Fitting an antibody to a CDGSH iron-binding domain

How can one binder complement a surface that mixes glutamates, lysines, aromatic rings and exposed backbone? That is the chemical problem posed by this site on an iron-binding zinc finger CDGSH type domain-containing protein. Every structure and binding effect here is computed rather than measured.

Target: MEYSEAEKPPTIQIVAEGPYFVTGGIELEDTERGKGASFEHYALCRCGHSQNKPFCDGKHKQANFADPGVF

Starting antibody Fv: VH: EVQLVQSGAEVKKPGDSLKISCKGSGYNFTYADIGWVRQKPGKGLEWMGIIAAGNSRARYSPSSLGQVSISVDKSISTAYLQWSSLKASDTAMYYCARYVFIPSGNDFSYILEYWGQGTLVTVSS VL: QSVLTQPPSVSAAPGQKVTISCSGSNSDLEDYFFSWYQQLPETAPKLLIYEDSKRPSGIPDRFSGSKSGTSATLGITGLQTGDEADYYCGTFDLTLQEFVFGTGTKVTVL

Predicted complex (target, then binder):
């Protein structure tokens, strides 16, 4: 397993055909409740089909989400 | 190297308070989540909850919510599990574990790769 | 409330193969990766398999994992007395945001 926390700057990665990967402890704020709990690493829905928005729950696979996420 | 070192075994009576600890080293403590897992005598592993060390926010399993408190002191890289009033049914081995996020193509998972040695809590009259 | 059911025990002679199933009824489990944990007597759990089938460094290749639908399988070939342990599957339920362990399987070497 090749994971090392000391080597990663805070990032949001756009994953082809998948979610946004958030790394580095970026706070996620729910405007209704203010600053809320979030993992230090998490994934956000990009496909729009998650049943637990804003978090990714894997539904992009069942939806056959097709977006390369390039700009 | 990543290490999680837990506080020593506890023998308590019903109604006692207790706070057990899990000290992390070998990584930036504020960049990772810590989970707590209990194992009652002769039973399997049961996830209790998780805390984000960077912002001190905790999430609990339904069976743990309102029964225990999970907290951190990031100045000493330590997570805690705390009871205000122990019950005999709290007798168990308690493990802390660090969550690891594993990206895989367009997918991902969380795993519990790094585990503390466990803290045995015995609650008896 | 996901339940991951494993057989309570399996056994075989040294050198043989055992398999351990881990199954749930929730169809959302088709979308999740499974991990496996070994708990030797009187010790903390240790990660054995992740992403359904991958081994961490230091885990011998006689341990294998696979997944089909909502059911994951751990295989142990060349069974050794040091493999006597409890084995748990696990997954992070992304909808509930909770980690879930299987019911556990005791492996006995005859």

H: and L: mark the binder's heavy and light chains, numbered sequentially along each; unprefixed residues belong to the target. Each variant is built on and compared with the parent, the best design so far.

Problem. H:Asn28 has no steady contact, while L:Asp31 touches Lys61 and hydrogen-bonds to Gln62. What do H:asparagine 28 to serine and L:aspartate 31 to leucine do to the complex's predicted strength?

Solution. They strengthen it, giving a new parent. H:Ser28 grazes Ala6. L:Leu31 keeps a backbone bond to Lys61 and lies against Lys59, Lys61 and Gln62, whose carbon stems may suit a nonpolar neighbour. Neither swap can take sole credit.

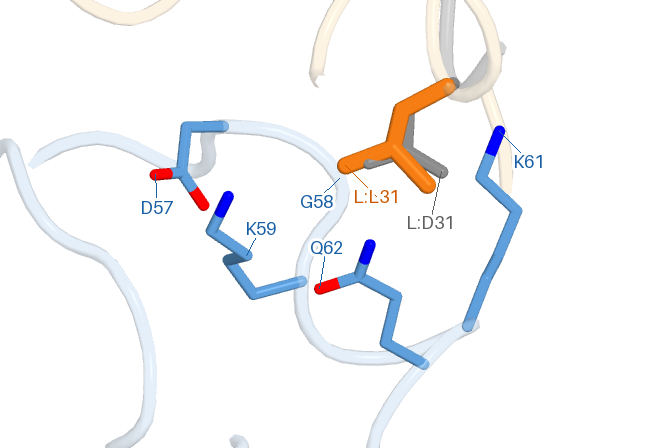
L:aspartate 31 to leucine beside Lys59, Lys61 and Gln62, with the old side chain gray, the new orange and the target blue. Dashes in these pictures mark polar contacts in a single prediction; the text follows the consensus of the predictions, so the two can differ.

Problem. H:Phe101 rests on Phe21, His41 and Tyr42, and H:Asn106 hydrogen-bonds to Glu17's backbone. Can H:phenylalanine 101 to leucine with H:asparagine 106 to aspartate be regarded as beneficial for predicted engagement?

Solution. No, the pair is highly detrimental. H:Leu101 no longer reaches Phe21. H:Asp106 loses the Glu17 bond, probably for lack of an amide donor, and brings negative charge beside a glutamate.

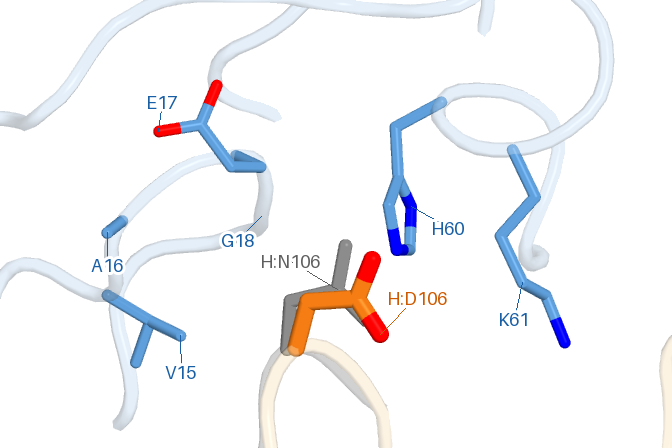
H:asparagine 106 to aspartate near Glu17 and His60.

Problem. H:Ser28 and H:Thr30 graze Ala6 and Glu40, respectively, while H:Phe108 sits against Phe21, Ala43 and Cys56. Is a variant with H:serine 28 to alanine, H:threonine 30 to isoleucine and H:phenylalanine 108 to isoleucine worth pursuing for binding?

Solution. No, it is predicted to bind far worse, and cannot be reliably placed on the target. The lost ring is the main suspect, since isoleucine may fill that hydrophobic patch poorly.

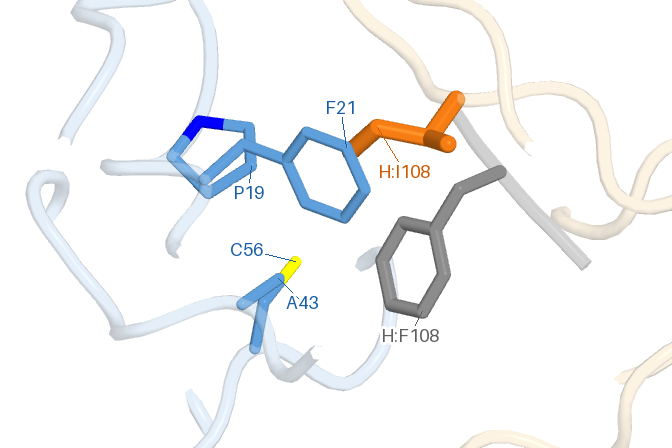
H:phenylalanine 108 to isoleucine near Phe21, Ala43 and Cys56.

Problem. H:Ser28 grazes Ala6, L:Leu31 covers Lys59, Lys61 and Gln62, and L:Gln97 brushes Phe39, Asn52 and Phe55. Are H:serine 28 to asparagine, L:leucine 31 to aspartate and L:glutamine 97 to glutamate together positive, negative or null for predicted affinity?

Solution. Null, most likely, so the parent stays. The two reversions restore their original contacts, L:Glu97 hydrogen-bonds to Asn52, and the binder shifts. The new bond may offset undoing the earlier swaps, though the shift clouds that reading.

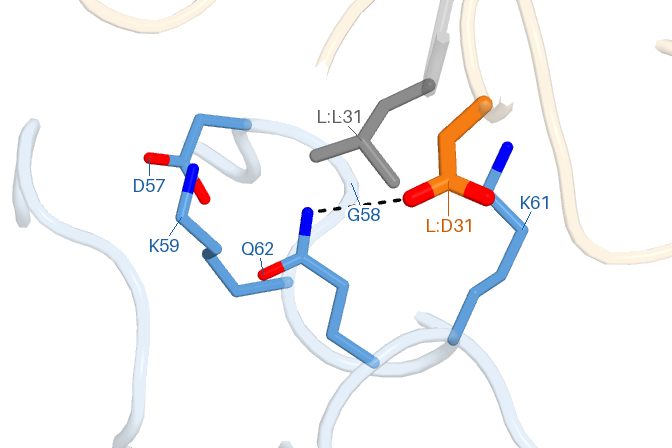
L:leucine 31 to aspartate beside Lys59, Lys61 and Gln62.

Problem. H:Phe101 meets Phe21, His41 and Tyr42, and L:Gln97 brushes Phe39, Asn52 and Phe55. Do H:phenylalanine 101 to serine and L:glutamine 97 to leucine weaken or strengthen the modelled association?

Solution. They weaken it greatly, leaving no trustworthy placement. Both replacements of H:Phe101 accompany large losses, suggesting that this aromatic cluster wants a ring, although neither is tested alone.

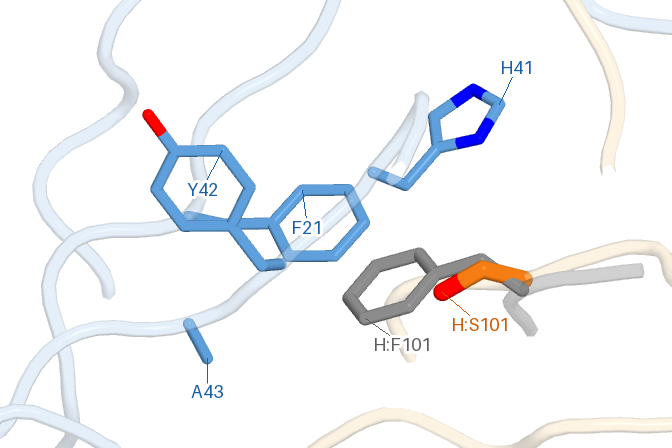
H:phenylalanine 101 to serine near Phe21, His41 and Tyr42.

Problem. H:Asn55 makes only glancing contact with Glu27, Ser38 and Glu40. What does H:asparagine 55 to arginine do to the complex's predicted strength?

Solution. It strengthens it, and this variant becomes the parent. H:Arg55 forms a salt bridge with Glu27, hydrogen-bonds to Gly25's backbone, and bonds to Glu40 through its own backbone. The gain belongs to this single swap, probably because a long, positive side chain reaches acidic groups that asparagine barely can.

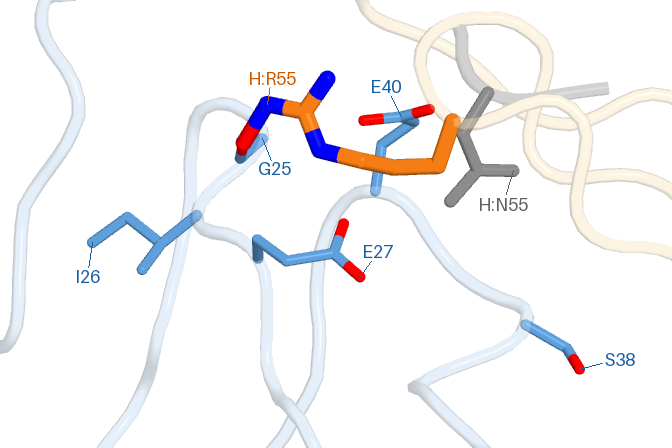
H:asparagine 55 to arginine among Gly25, Glu27 and Glu40.

Problem. H:Arg57 pairs with Glu27 and touches Gly36, H:Tyr99 leans on Phe39, and L:Thr95 touches Gln51 and hydrogen-bonds to Asp57. Can H:arginine 57 to asparagine, H:tyrosine 99 to phenylalanine and L:threonine 95 to isoleucine be regarded as beneficial for predicted engagement?

Solution. Yes, and all three pass into the new parent. H:Asn57 hydrogen-bonds to Gly36's backbone, H:Phe99 stays on Phe39, and L:Ile95 nestles against Gln51 and Asp57. With H:Arg55 already serving Glu27, a second arginine may be dispensable, but the individual contributions are unknown.

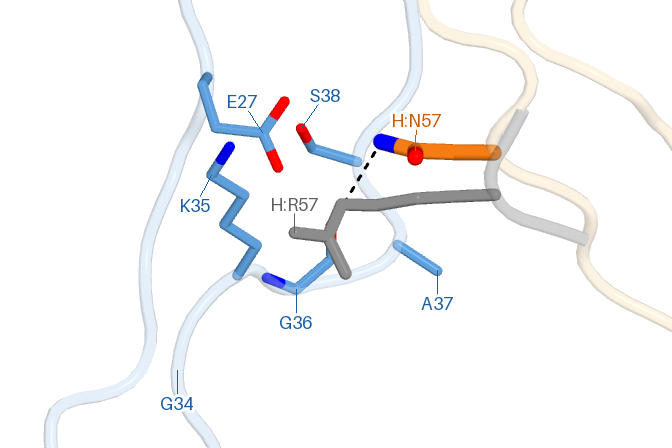
H:arginine 57 to asparagine near Glu27 and Gly36.

Problem. H:Ala32 grazes Glu40. H:Asp33 touches Phe39 and bonds to Glu40's backbone, close to that residue's like charge. Is H:alanine 32 to leucine with H:aspartate 33 to histidine worth pursuing for binding?

Solution. No, predicted binding is far worse. H:His33 keeps those contacts without the charge conflict, but H:Leu32 finds no steady partner. Neighbouring H:Ser28 and H:Tyr31 lose Glu7, and H:Tyr31 loses its backbone bond to His41, so the added bulk may distort the loop.

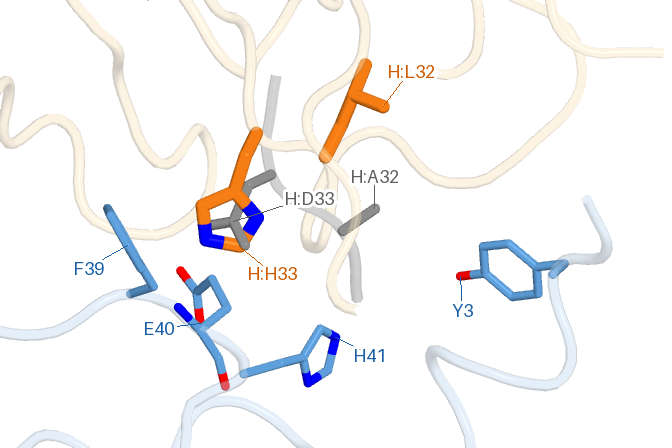
H:aspartate 33 to histidine and H:alanine 32 to leucine near Phe39, Glu40 and His41.

Problem. H:Arg55 now forms salt bridges with Glu27 and Glu40, and H:Asp107 forms one with Lys61. Are H:arginine 55 to valine and H:aspartate 107 to glycine together positive, negative or null for predicted affinity?

Solution. Strongly negative, most likely, with no dependable binding geometry. Neither replacement can pair with a charge, and glycine may also loosen its loop.

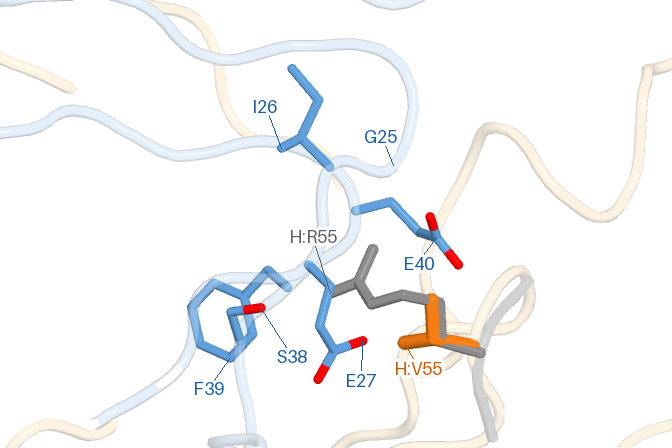
H:arginine 55 to valine, overlaid on the parent's pose, near Glu27 and Glu40.

Problem. H:Ile50 and H:Tyr110 both touch Phe39, while H:Tyr110 and H:Asn57 bond to the backbone of His41 and Gly36, respectively. Do H:isoleucine 50 to valine, H:asparagine 57 to isoleucine and H:tyrosine 110 to asparagine weaken or strengthen the modelled association?

Solution. They weaken it sharply, and the binder's position becomes uncertain. Smaller side chains plausibly leave Phe39 less covered, and isoleucine's side chain cannot hydrogen-bond to Gly36.

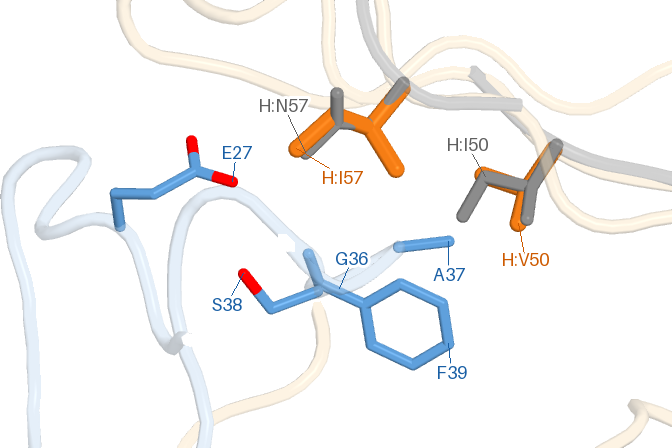
H:asparagine 57 to isoleucine and H:isoleucine 50 to valine, overlaid on the parent's pose, near Gly36 and Phe39.

Problem. H:Pro103 rests on Phe21, while L:Leu94 touches Asp57 and bonds through its backbone to Asn52. What do H:proline 103 to lysine and L:leucine 94 to serine do to the complex's predicted strength?

Solution. They weaken it greatly, and no convincing arrangement emerges. Both exchange nonpolar surface for polar groups, and losing proline may relax a useful loop shape.

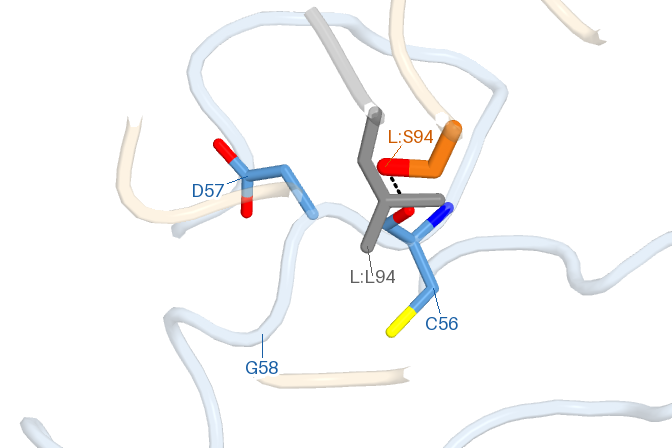
L:leucine 94 to serine near Cys56, Asp57 and Gly58.

Problem. H:Gly26 grazes Glu5, H:Tyr31 contacts Glu7, Lys8, Gly24 and His41, and H:Asn106 bonds to Glu17's backbone. Can H:glycine 26 to leucine, H:tyrosine 31 to arginine and H:asparagine 106 to leucine be regarded as beneficial for predicted engagement?

Solution. No, they are detrimental. H:Leu26 makes no lasting contact, and H:Leu106 leaves Glu17 for Lys61. H:Arg31 bonds to the backbone of Glu5, Ala6 and Lys8 but abandons His41. The new bonds apparently fail to repay the lost contacts.

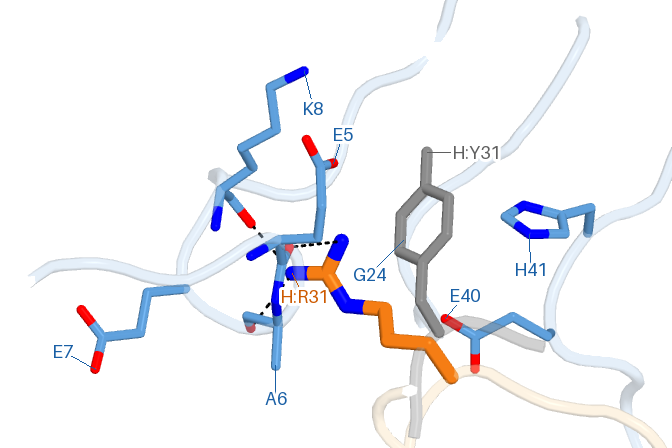
H:tyrosine 31 to arginine near Glu5, Ala6, Lys8 and His41.

Problem. H:Asp33 touches Phe39 and bonds to Glu40's backbone, and H:Arg98 lies against Tyr3. Is H:aspartate 33 to lysine with H:arginine 98 to tyrosine worth pursuing for binding?

Solution. No, it is expected to bind far worse. H:Lys33 still touches Phe39 and Glu40, but loses the backbone bond and gains no salt bridge. H:Tyr98 lets go of Tyr3, and H:Tyr31 loses His41. As with histidine, fit at H:33 may matter more than relieving repulsion.

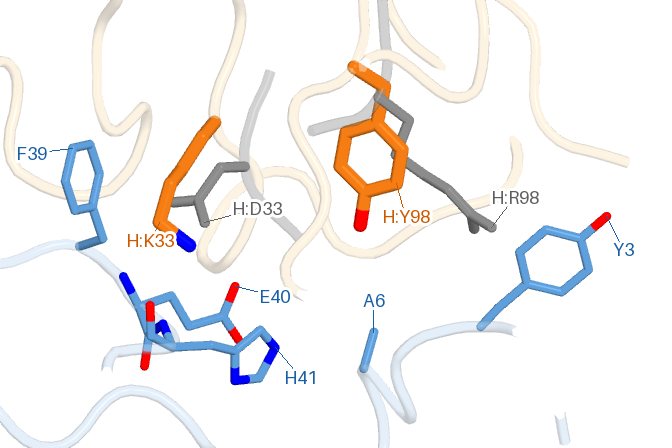
H:aspartate 33 to lysine and H:arginine 98 to tyrosine near Tyr3, Phe39 and Glu40.

Problem. H:Ala53 hydrogen-bonds to Glu40 through its backbone. Is H:alanine 53 to glycine positive, negative or null for predicted affinity?

Solution. Null, most likely, and the parent stays. H:Gly53 only skims Glu40, and H:Arg55 loses its own backbone bond there. The contacts do not explain why this costs so little.

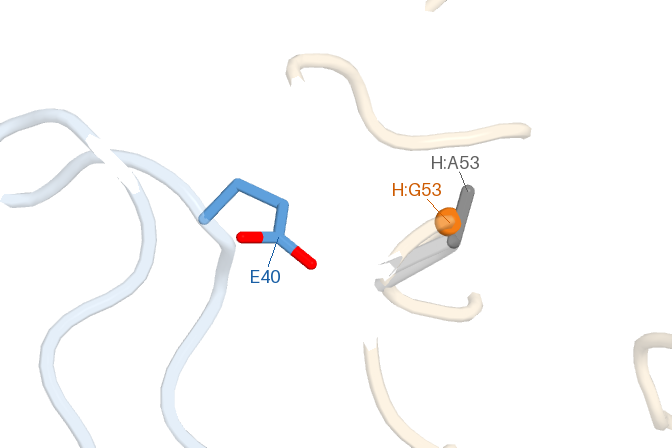
H:alanine 53 to glycine beside Glu40.

Problem. H:Arg98 contacts Tyr3, and H:Pro103 contacts Phe21. Do H:arginine 98 to tyrosine and H:proline 103 to tyrosine weaken or strengthen the modelled association?

Solution. They weaken it. H:Tyr103 keeps Phe21, but H:Tyr98 again has no steady partner. The loss is milder than when H:Tyr98 accompanies H:Lys33, hinting that the lysine does harm of its own.

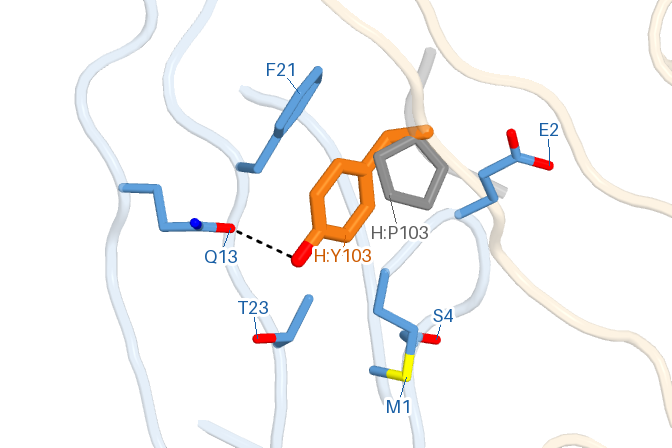
H:proline 103 to tyrosine near Phe21 and Thr23.

The best design is the last parent, carrying H:Ser28, H:Arg55, H:Asn57, H:Phe99, L:Leu31 and L:Ile95. Its interface is confidently modelled, and its predicted binding far exceeds that of the start.

Final design: VH: EVQLVQSGAEVKKPGDSLKISCKGSGYSFTYADIGWVRQKPGKGLEWMGIIAAGRSNARYSPSSLGQVSISVDKSISTAYLQWSSLKASDTAMYYCARFVFIPSGNDFSYILEYWGQGTLVTVSS VL: QSVLTQPPSVSAAPGQKVTISCSGSNSDLELYFFSWYQQLPETAPKLLIYEDSKRPSGIPDRFSGSKSGTSATLGITGLQTGDEADYYCGTFDLILQEFVFGTGTKVTVL

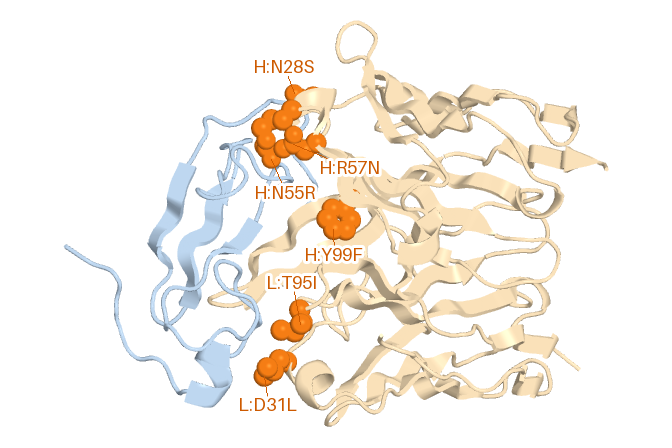
The whole final complex, with the target pale blue, the binder pale orange and side chains that differ from the start as orange spheres.

The predictions favor an aromatic core: H:Phe101 and H:Phe108 against Phe21 and its neighbours, supported by H:Pro103, with H:Ile50, H:Phe99 and H:Tyr110 around Phe39. They favor matched charges around it, most clearly H:Arg55 at Glu27 and Glu40, and probably H:Asp107 at Lys61. Amides at H:57 and H:106 suit exposed target backbone, H:Tyr31 holds His41, and nonpolar side chains fit at L:31, L:94 and L:95. They disfavor shrinking the core rings, enlarging H:Ala32 and H:Asp33, and replacing H:Arg98 with tyrosine. Because those swaps all come in combinations, these warnings remain inferences.